# Mutations in a nanobody modelled against an archaeal CRM domain

The surface covered by this nanobody is mostly helical, comprising the N-terminal helix of an archaeal CRM domain-containing protein, the basic end of another helix and a few neighboring strand and loop residues. All structures and binding outcomes described here come from a predictive model, and none has been measured.

Target sequence: MMDKVVLGRLALDIPVSVQVGKNGISDALLKELGILLKKRKLIKVRLLRSFLGTSEKKETIEHLATVTQSQVVFARGNTFALYREKL

Starting nanobody: QVQLVESGGGSVQAGGSLRLSCAASGQTSSVKVYGWFRQAPGKEREGVAALRVKGLEAYYADSVKGRFTVSLDNAKNTVYLQMNSLKPEDTALYYCAAFGLPIDAGGGTEIISYWGQGTQVTVSA

Modelled complex:
């Protein structure tokens, strides 16, 4: 069982896999996140300034974690990591 | 493959100190994070400390902050856990773990973990 302490540290060493820009939180983005979490379990996401100018960062991160059934294990600046244990 | 061997456990009275060692061998260059975990009887295993090899950045569970220090001697490939101001609730089997991220072509790679056998720490009131 992976611990948030370890997962958050591993997240520092992975590349950003997904960027959220002017198109915001679309159905296509949610499908992409789901696919990536199923494959990799741990992914890093960056919120671009074009998105942040119109949306609240903390609420967005919590929303994405909820709808993808994942855990936020790292958040620093405009970048965060999601983890979902695969069955 | 990475092999981990813990040592340094034992019995100590509350307020005392212990230093755990974890000797790592094998393909240690693949390790990104070393971690210390513990499991008390009847409880789930929990993370205690993590050390990111790059930059030697340390992170701790709230329950041990200010009392425990994790470090790495790169020359000896040995991870340490200095435990000060020990409390009876720190009594547990302590495990060293190593975590890697294999180089991949863009996905499909799981986190790789290696675990030691554990070393017992017992803290008397």
């Amino acid at each position: 069982m992976m611990d948030k302490v370890v997962l958050g540290r591993l997240a520092l060493d992975i590349p950003v896999s997904v960027q959220v820009g002017k198109n915001g939180i679309s159905d296509a983005l949610l499908k992409e996140l789901g696919i990536l979490l199923k494959k990799r379990k741990l992914i890093k996401v960056r919120l671009l300034r074009s998105f942040l100018g119109t949306s609240e960062k903390k609420e967005t991160i919590e929303h994405l974690a909820t709808v993808t059934q994942s855990q936020v294990v790292f958040a620093r600046g405009n970048t965060f990591a999601l983890y979902r244990e695969k069955l | 493959q990475v092999q981990l061997v813990e040592s340094g456990g034992g019995s100590v009275q509350a307020g005392g100190s212990l230093r755990l060692s974890c000797a790592a061998s094998g393909q240690t260059s693949s390790v990104k994070v070393y971690g210390w975990f513990r499991q008390a009887p009847g409880k789930e295993r929990e993370g205690v400390a993590a050390l990111r090899v790059k930059g030697l950045e340390a992170y701790y569970a709230d329950s041990v902050k200010g009392r425990f220090t994790v470090s790495l001697d790169n020359a000896k490939n040995t991870v340490y856990l200095q435990m000060n101001s020990l409390k009876p609730e720190d009594t547990a089997l302590y495990y060293c773990a190593a975590f890697g991220l294999p180089i991949d072509a863009g996905g499909g790679t799981e986190i790789i973990s290696y675990w030691g056998q554990g070393t017992q720490v017992t803290v008397s009131a």

Residues are numbered sequentially along each chain, without an antibody numbering scheme. Every mutation is in the nanobody, and each mutant is made from and compared with the running best, initially the starting design.

## Tyr59 to Trp and Phe99 to Ser

Tyr59 in CDR2 rests against target Arg9, while Phe99 in CDR3 covers target Met2, Val6 and Leu10. The pair is disfavored by the calculation. No reliable complex emerges, possibly because a small, polar serine leaves that hydrophobic patch uncovered, although either mutation could contribute.

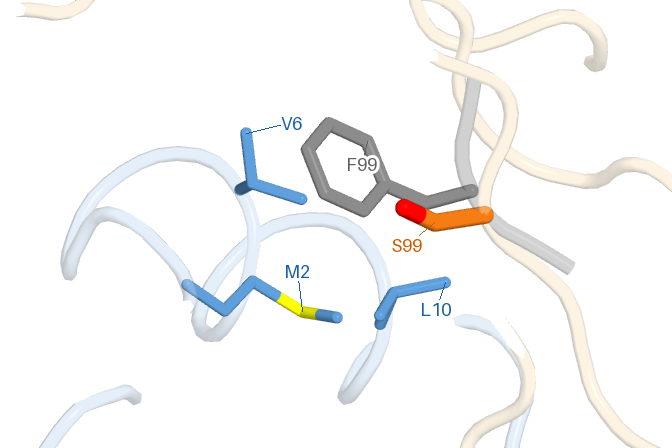
Phe99 to Ser beside target Met2, Val6 and Leu10, with the old side chain gray, the new one orange and target residues blue. Dashes in these pictures mark polar contacts in a single prediction; the text follows the consensus of the predictions, so the two can differ.

## Val33 to Ile

Val33 in CDR1 touches target Arg9 and Leu10. Predicted binding is essentially unchanged. Isoleucine also reaches target Val6, but the framework loses Phe37's contact with Val6 and Gly47's backbone hydrogen bond to target Asp3, perhaps cancelling the gain.

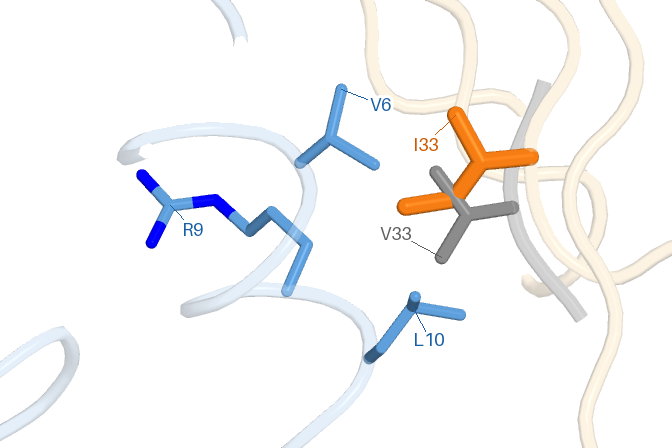
Val33 to Ile with target Val6, Arg9 and Leu10.

## Arg52 to Lys and Gly107 to Ser

Arg52 in CDR2 lies against target Leu12 and forms a salt bridge with Asp13; Gly107 in CDR3 grazes target Arg40. This mutant is a poorer predicted binder, and its placement is uncertain. Lysine keeps the charge but may not reproduce arginine's broad hydrogen-bonding group, or serine may restrict the loop.

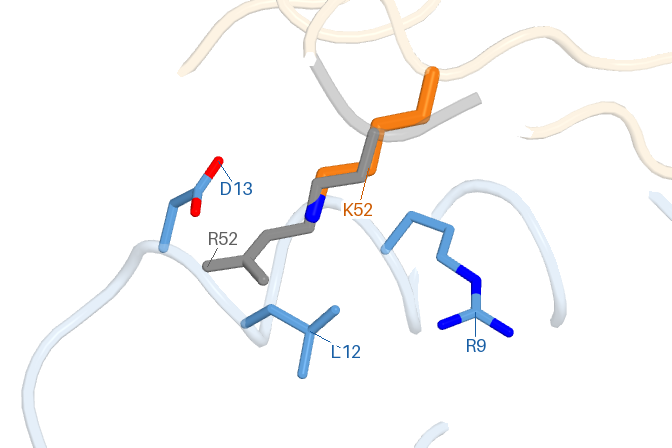
Arg52 to Lys near target Arg9, Leu12 and Asp13.

## Tyr59 to Trp and Leu101 to Tyr

Tyr59 contacts target Arg9, and Leu101 in CDR3 meets target Leu10, Asp13 and Ile14. The calculation shows no clear preference. Trp59 touches target Val5 instead, Tyr101 retains Leu10 and Ile14, and backbone hydrogen bonds to target Asp3 and Arg40 disappear. Since Trp59 is tolerated here, Ser99 is the likelier cause of the first mutant's decline.

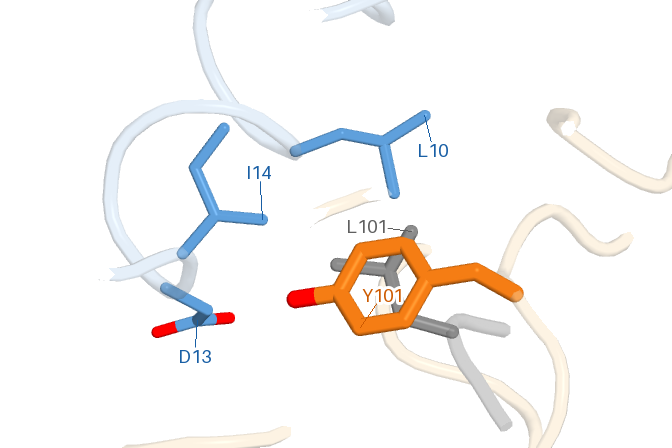
Leu101 to Tyr with target Leu10, Asp13 and Ile14.

## Tyr59 to Asn

The tyrosine lying against target Arg9 now becomes a smaller, polar residue. Predicted binding is improved, and the mutant becomes the running best. Asn59 contacts target Val5 and Arg9 and hydrogen-bonds to the Val5 backbone, while nanobody Arg52 also meets Arg9. The short amide probably reaches a backbone group that neither aromatic residue can satisfy.

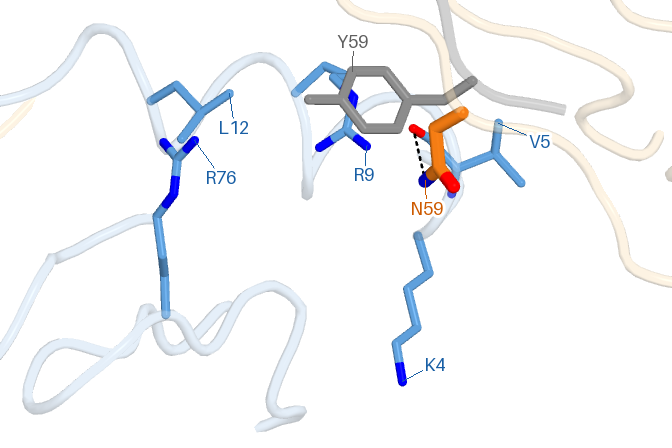
Tyr59 to Asn among target Lys4, Val5, Arg9, Leu12 and Arg76.

## Gly108 to Ser and Ile111 to Trp

In CDR3, Gly108 skims target Ser17, Arg40 and Leu42, and Ile111 touches target Met2 and Leu10. Predicted binding stays about level. Trp111 adds target Leu7, Lys41, Leu42 and Tyr83, Ser108 only brushes Arg40, and nanobody Gly106 loses its backbone hydrogen bond to Arg40. A wider footprint alone appears insufficient.

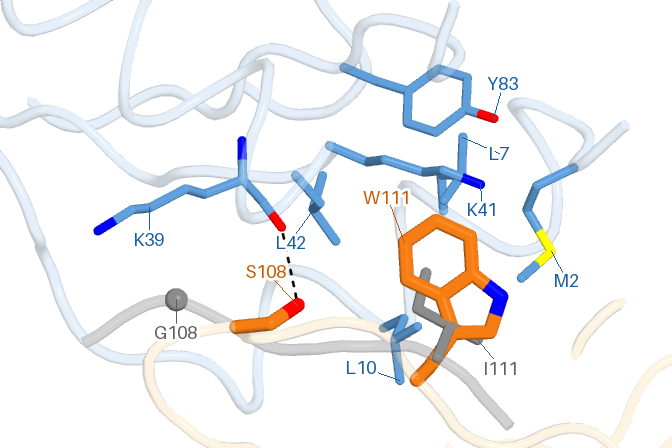
Ile111 to Trp and Gly108 to Ser, with target residues including Met2, Leu7, Leu10, Leu42 and Tyr83.

## Leu101 to Gln and Gly107 to Val

Leu101 sits against target Leu10 and Asp13, and Gly107 lightly touches target Pro15, Ser17 and Arg40. Predicted binding is reduced, with no dependable docking geometry. Glutamine may suit Leu10 less well than leucine or tyrosine, or branched valine may prevent a turn that glycine allows.

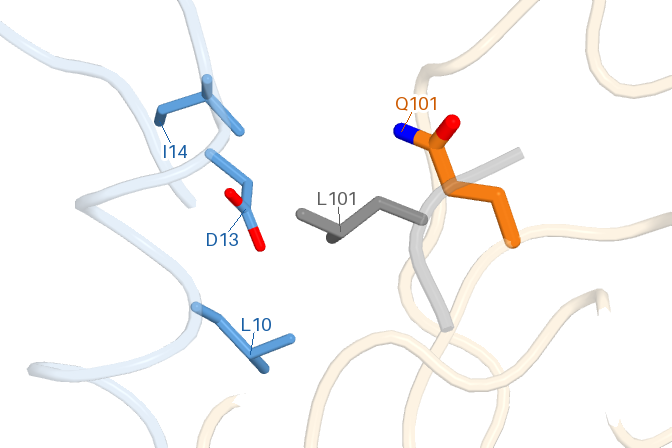
Leu101 to Gln beside target Leu10, Asp13 and Ile14.

## Gly108 to Leu

Gly108 has only glancing contact with target Ser17, Arg40 and Leu42. The mutant is neither favored nor disfavored by the calculation. Leu108 leans on Arg40, but nanobody Gly106 again gives up its hydrogen bond there, suggesting an even trade.

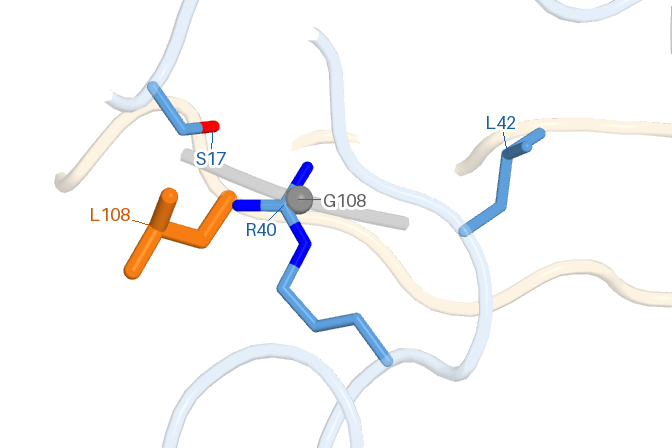
Gly108 to Leu near target Ser17, Arg40 and Leu42.

## Ala58 to Asp and Thr109 to Leu

Ala58 in CDR2 hydrogen-bonds through its backbone to target Arg9, and Thr109 in CDR3 touches target Ile14. The result is a better predicted binder, so both mutations are carried forward. These contacts persist, and nanobody Ile111 gains target Leu42, although Gly106's bond to Arg40 is lost. Aspartate may complement Arg9's charge, and leucine may suit nonpolar Ile14, but their contributions cannot be separated.

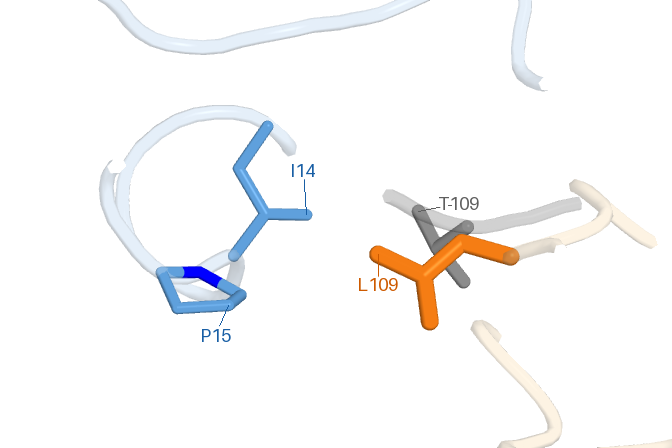
Thr109 to Leu with target Ile14 and Pro15.

## Ala50 to Leu and Asp58 to Leu

Ala50 in CDR2 fits against target Val5 and Val6, while Asp58 holds the backbone bond to target Arg9. The calculation disfavors this combination. Leu50 keeps both valines, but Leu58 disengages, and framework Phe37 and Gly47 lose their contacts around target Asp3 and Val6. Extra bulk at position 50 may push the helix away, though Leu58 could also be responsible.

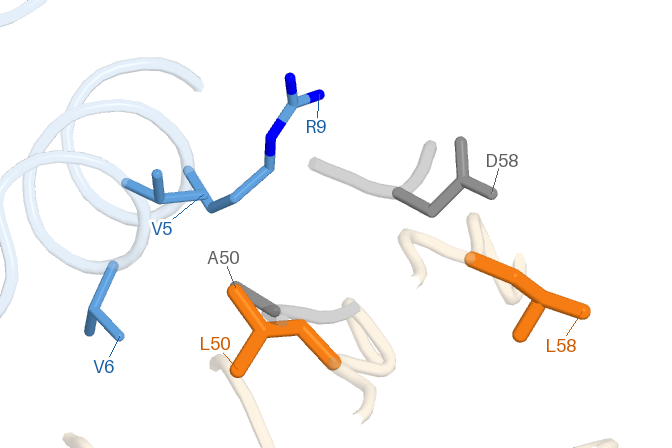
Ala50 to Leu and Asp58 to Leu beside target Val5, Val6 and Arg9.

## Pro102 to Val and Ile103 to Asn

Neither of these CDR3 residues has a persistent contact with the target. Together the mutations are favored by the calculation and join the running best. Asn103 hydrogen-bonds to target Arg40, and nanobody Leu109 leaves target Ile14 for a backbone-to-backbone bond with target Lys39. Val102 makes no lasting contact, but removing proline may help the loop rearrange.

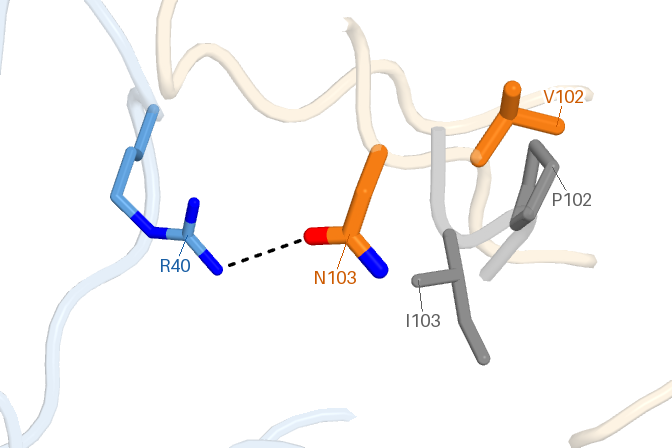
Ile103 to Asn and Pro102 to Val with target Arg40.

## Phe99 to Trp and Gly108 to Ala

Phe99 spans target Met2, Val6 and Leu10, and Gly108 brushes target Lys39 and Arg40. Predicted binding is greatly reduced. Ala108 meets Lys39, but Trp99 loses Met2, and hydrogen bonds vanish from nanobody Asn103 and Gly107 to Arg40 and from Arg52 to the target Leu12 backbone. Position 108 has tolerated larger residues, so the bulky indole is the likelier source of disruption.

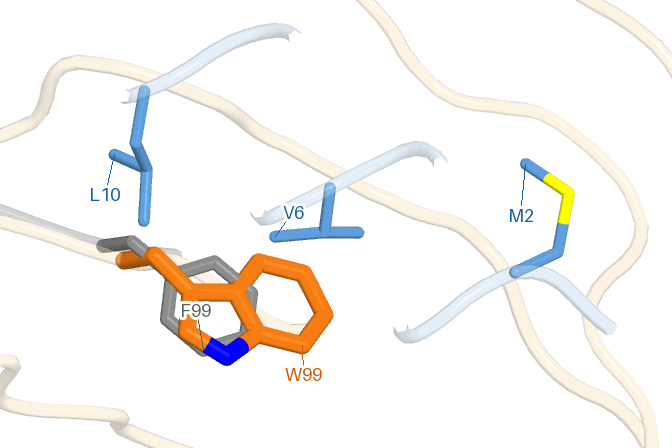
Phe99 to Trp against target Met2, Val6 and Leu10.

## Val33 to Gly and Gly35 to Arg

Val33 contacts target Arg9 and Leu10, and nearby Gly35 just reaches target Val6. This is a far poorer predicted binder, for which no trustworthy arrangement is found. Glycine removes a nonpolar contact, while arginine probably crowds a long, charged side chain against the helix; either could matter.

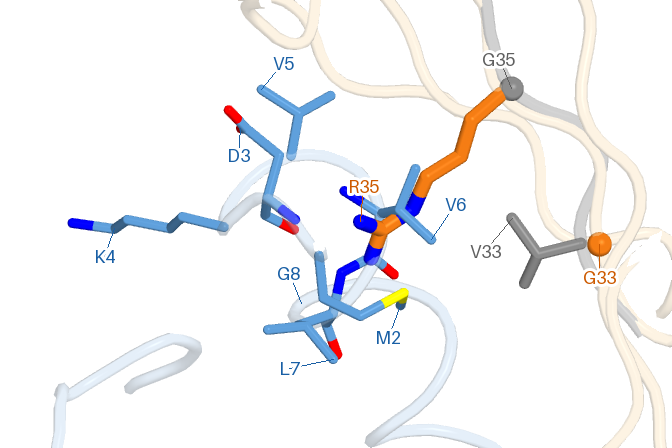
Gly35 to Arg and Val33 to Gly, laid onto the earlier design's pose, with target Met2 through Gly8.

## Glu57 to Leu and Asp58 to Leu

Glu57 in CDR2 lies at the fringe of target Arg9, Leu12 and Arg76, and Asp58 bonds to Arg9 through its backbone. The double mutant is disfavored by the calculation. Leu57 settles against Arg9, but Leu58 again disengages and framework contacts with target Asp3 and Val6 are lost. Removing negative charge near the target's arginines plausibly hurts, and Leu58 is shared with an earlier disfavored mutant.

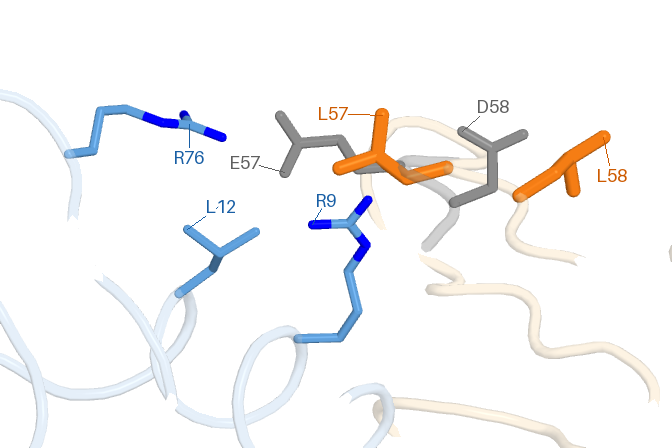
Glu57 to Leu and Asp58 to Leu near target Arg9, Leu12 and Arg76.

## Ala105 to Arg

Ala105 in CDR3 stays clear of the target. With arginine, predicted binding is reduced. Arg105 also makes no lasting contact, yet nanobody Asn103 loses its hydrogen bond to target Arg40. Positive charge may unsettle a loop that faces a basic patch.

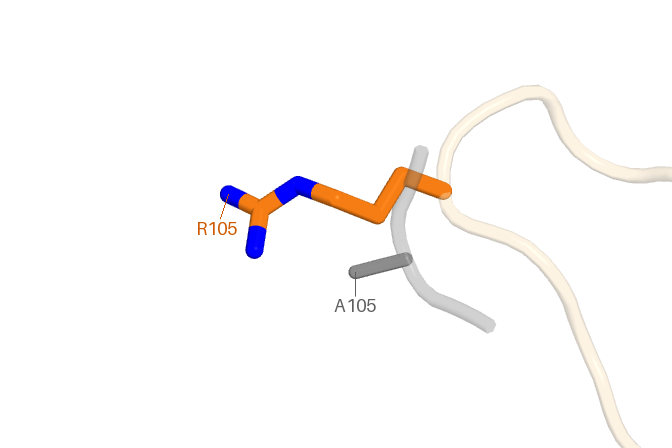
Ala105 to Arg, with no target residue close enough to draw.

## Leu56 to Glu

Leu56 in CDR2 has no regular partner on the target. Predicted binding hardly moves, and the mutation is not retained. Glu56 likewise stays outside the interface, and a new salt bridge from nanobody Glu57 to target Arg76 brings no evident benefit, perhaps because it is peripheral.

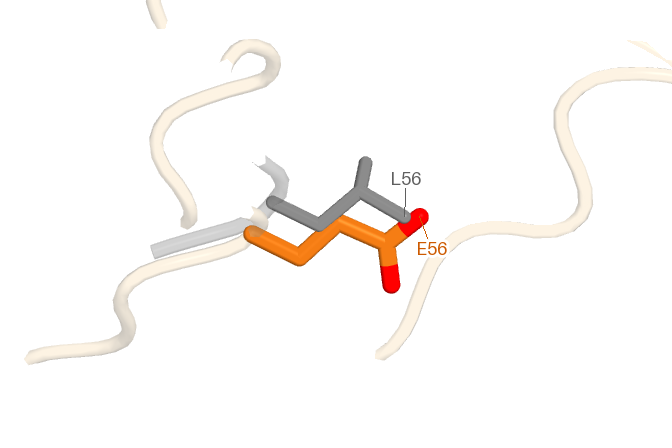
Leu56 to Glu, with no target residue within drawing range.

## Asp104 to Leu and Gly108 to Tyr

Asp104 in CDR3 makes no sustained target contact, and Gly108 skims target Lys39 and Arg40. Predicted binding is improved, making this the running best. Tyr108 lies against Lys39, while nanobody Ile111 releases target Leu10. The ring may cover lysine's aliphatic stem better than alanine does. Leu104 remains off the target, and the contacts do not reveal whether it helps.

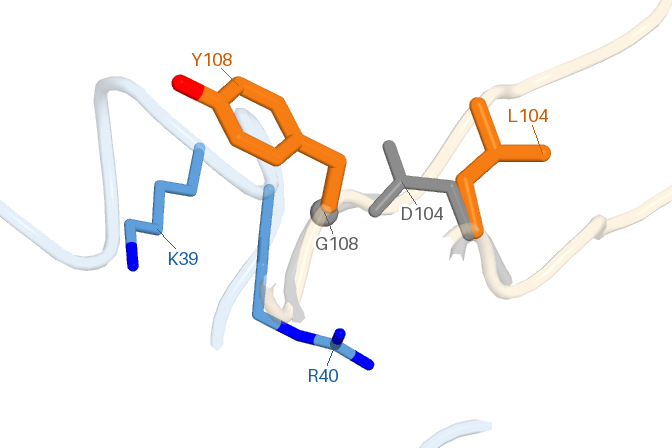
Gly108 to Tyr and Asp104 to Leu with target Lys39 and Arg40.

## Asn59 to Tyr and Tyr108 to Gly

Asn59 contacts target Val5 and Arg9 and bonds to the Val5 backbone; Tyr108 rests on target Lys39. Restoring both starting residues gives a poorer predicted binder. Tyr59 keeps the packing without the hydrogen bond, nanobody Asp58 loses its bond to Arg9, and Gly108 trades Lys39 for a backbone bond to target Arg40. This agrees with the earlier preference for Asn59, without isolating Tyr108's role.

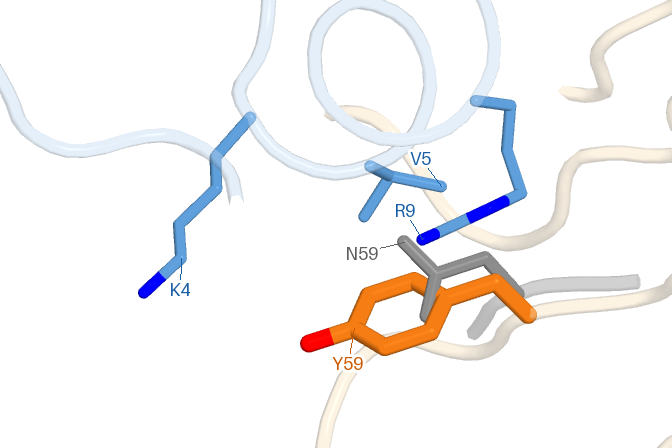
Asn59 to Tyr beside target Lys4, Val5 and Arg9.

## Asn103 to Leu

Asn103 hydrogen-bonds to target Arg40. Its replacement is disfavored by the calculation. Leu103, like the original isoleucine, finds no stable partner on the target. Because leucine is similar in size to asparagine and is the only mutation, the polar amide is probably what matters.

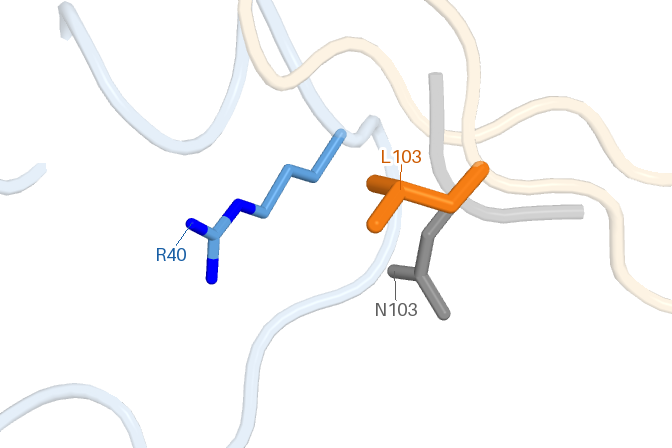
Asn103 to Leu with target Arg40.

## The final design

The best design overall carries Ala58 to Asp, Tyr59 to Asn, Pro102 to Val, Ile103 to Asn, Asp104 to Leu, Gly108 to Tyr and Thr109 to Leu. It is a far better predicted binder than the start, and its interface is modelled with confidence.

Final nanobody: QVQLVESGGGSVQAGGSLRLSCAASGQTSSVKVYGWFRQAPGKEREGVAALRVKGLEDNYADSVKGRFTVSLDNAKNTVYLQMNSLKPEDTALYYCAAFGLVNLAGGYLEIISYWGQGTQVTVSA

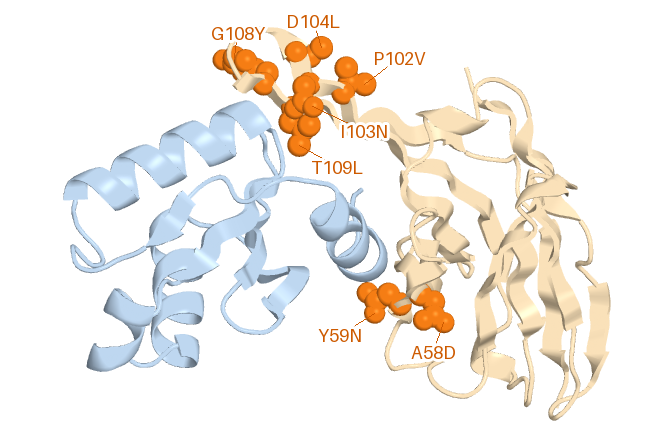
The final complex, with the target pale blue, the nanobody pale orange and side chains that differ from the start as orange spheres.

## What the predictions favor on this target

Over target Met2, Val6 and Leu10, the predictions favor closely fitted nonpolar residues: Phe99, flanked by Val33 or Ile33 and a leucine or tyrosine at 101, with small residues at 35 and 50. Along the helix's polar groups they favor Arg52 opposite target Asp13, Asn59 at the Val5 backbone and acidic residues at 57 and 58 near Arg9. At target Lys39 and Arg40, the preferred CDR3 offers Asn103's amide, backbone hydrogen bonds from Gly106, Gly107 and Leu109, and Tyr108's ring.

The predictions argue against leucine at 103 and arginine at 105, each tested alone. With less certainty, since these come from paired mutations, they also discourage serine or tryptophan at 99, lysine at 52, glutamine at 101, glycine at 33, bulk at 35 or 50, leucine at 58 and replacement of Gly107. Added contact area earns little in these models when existing hydrogen bonds are lost.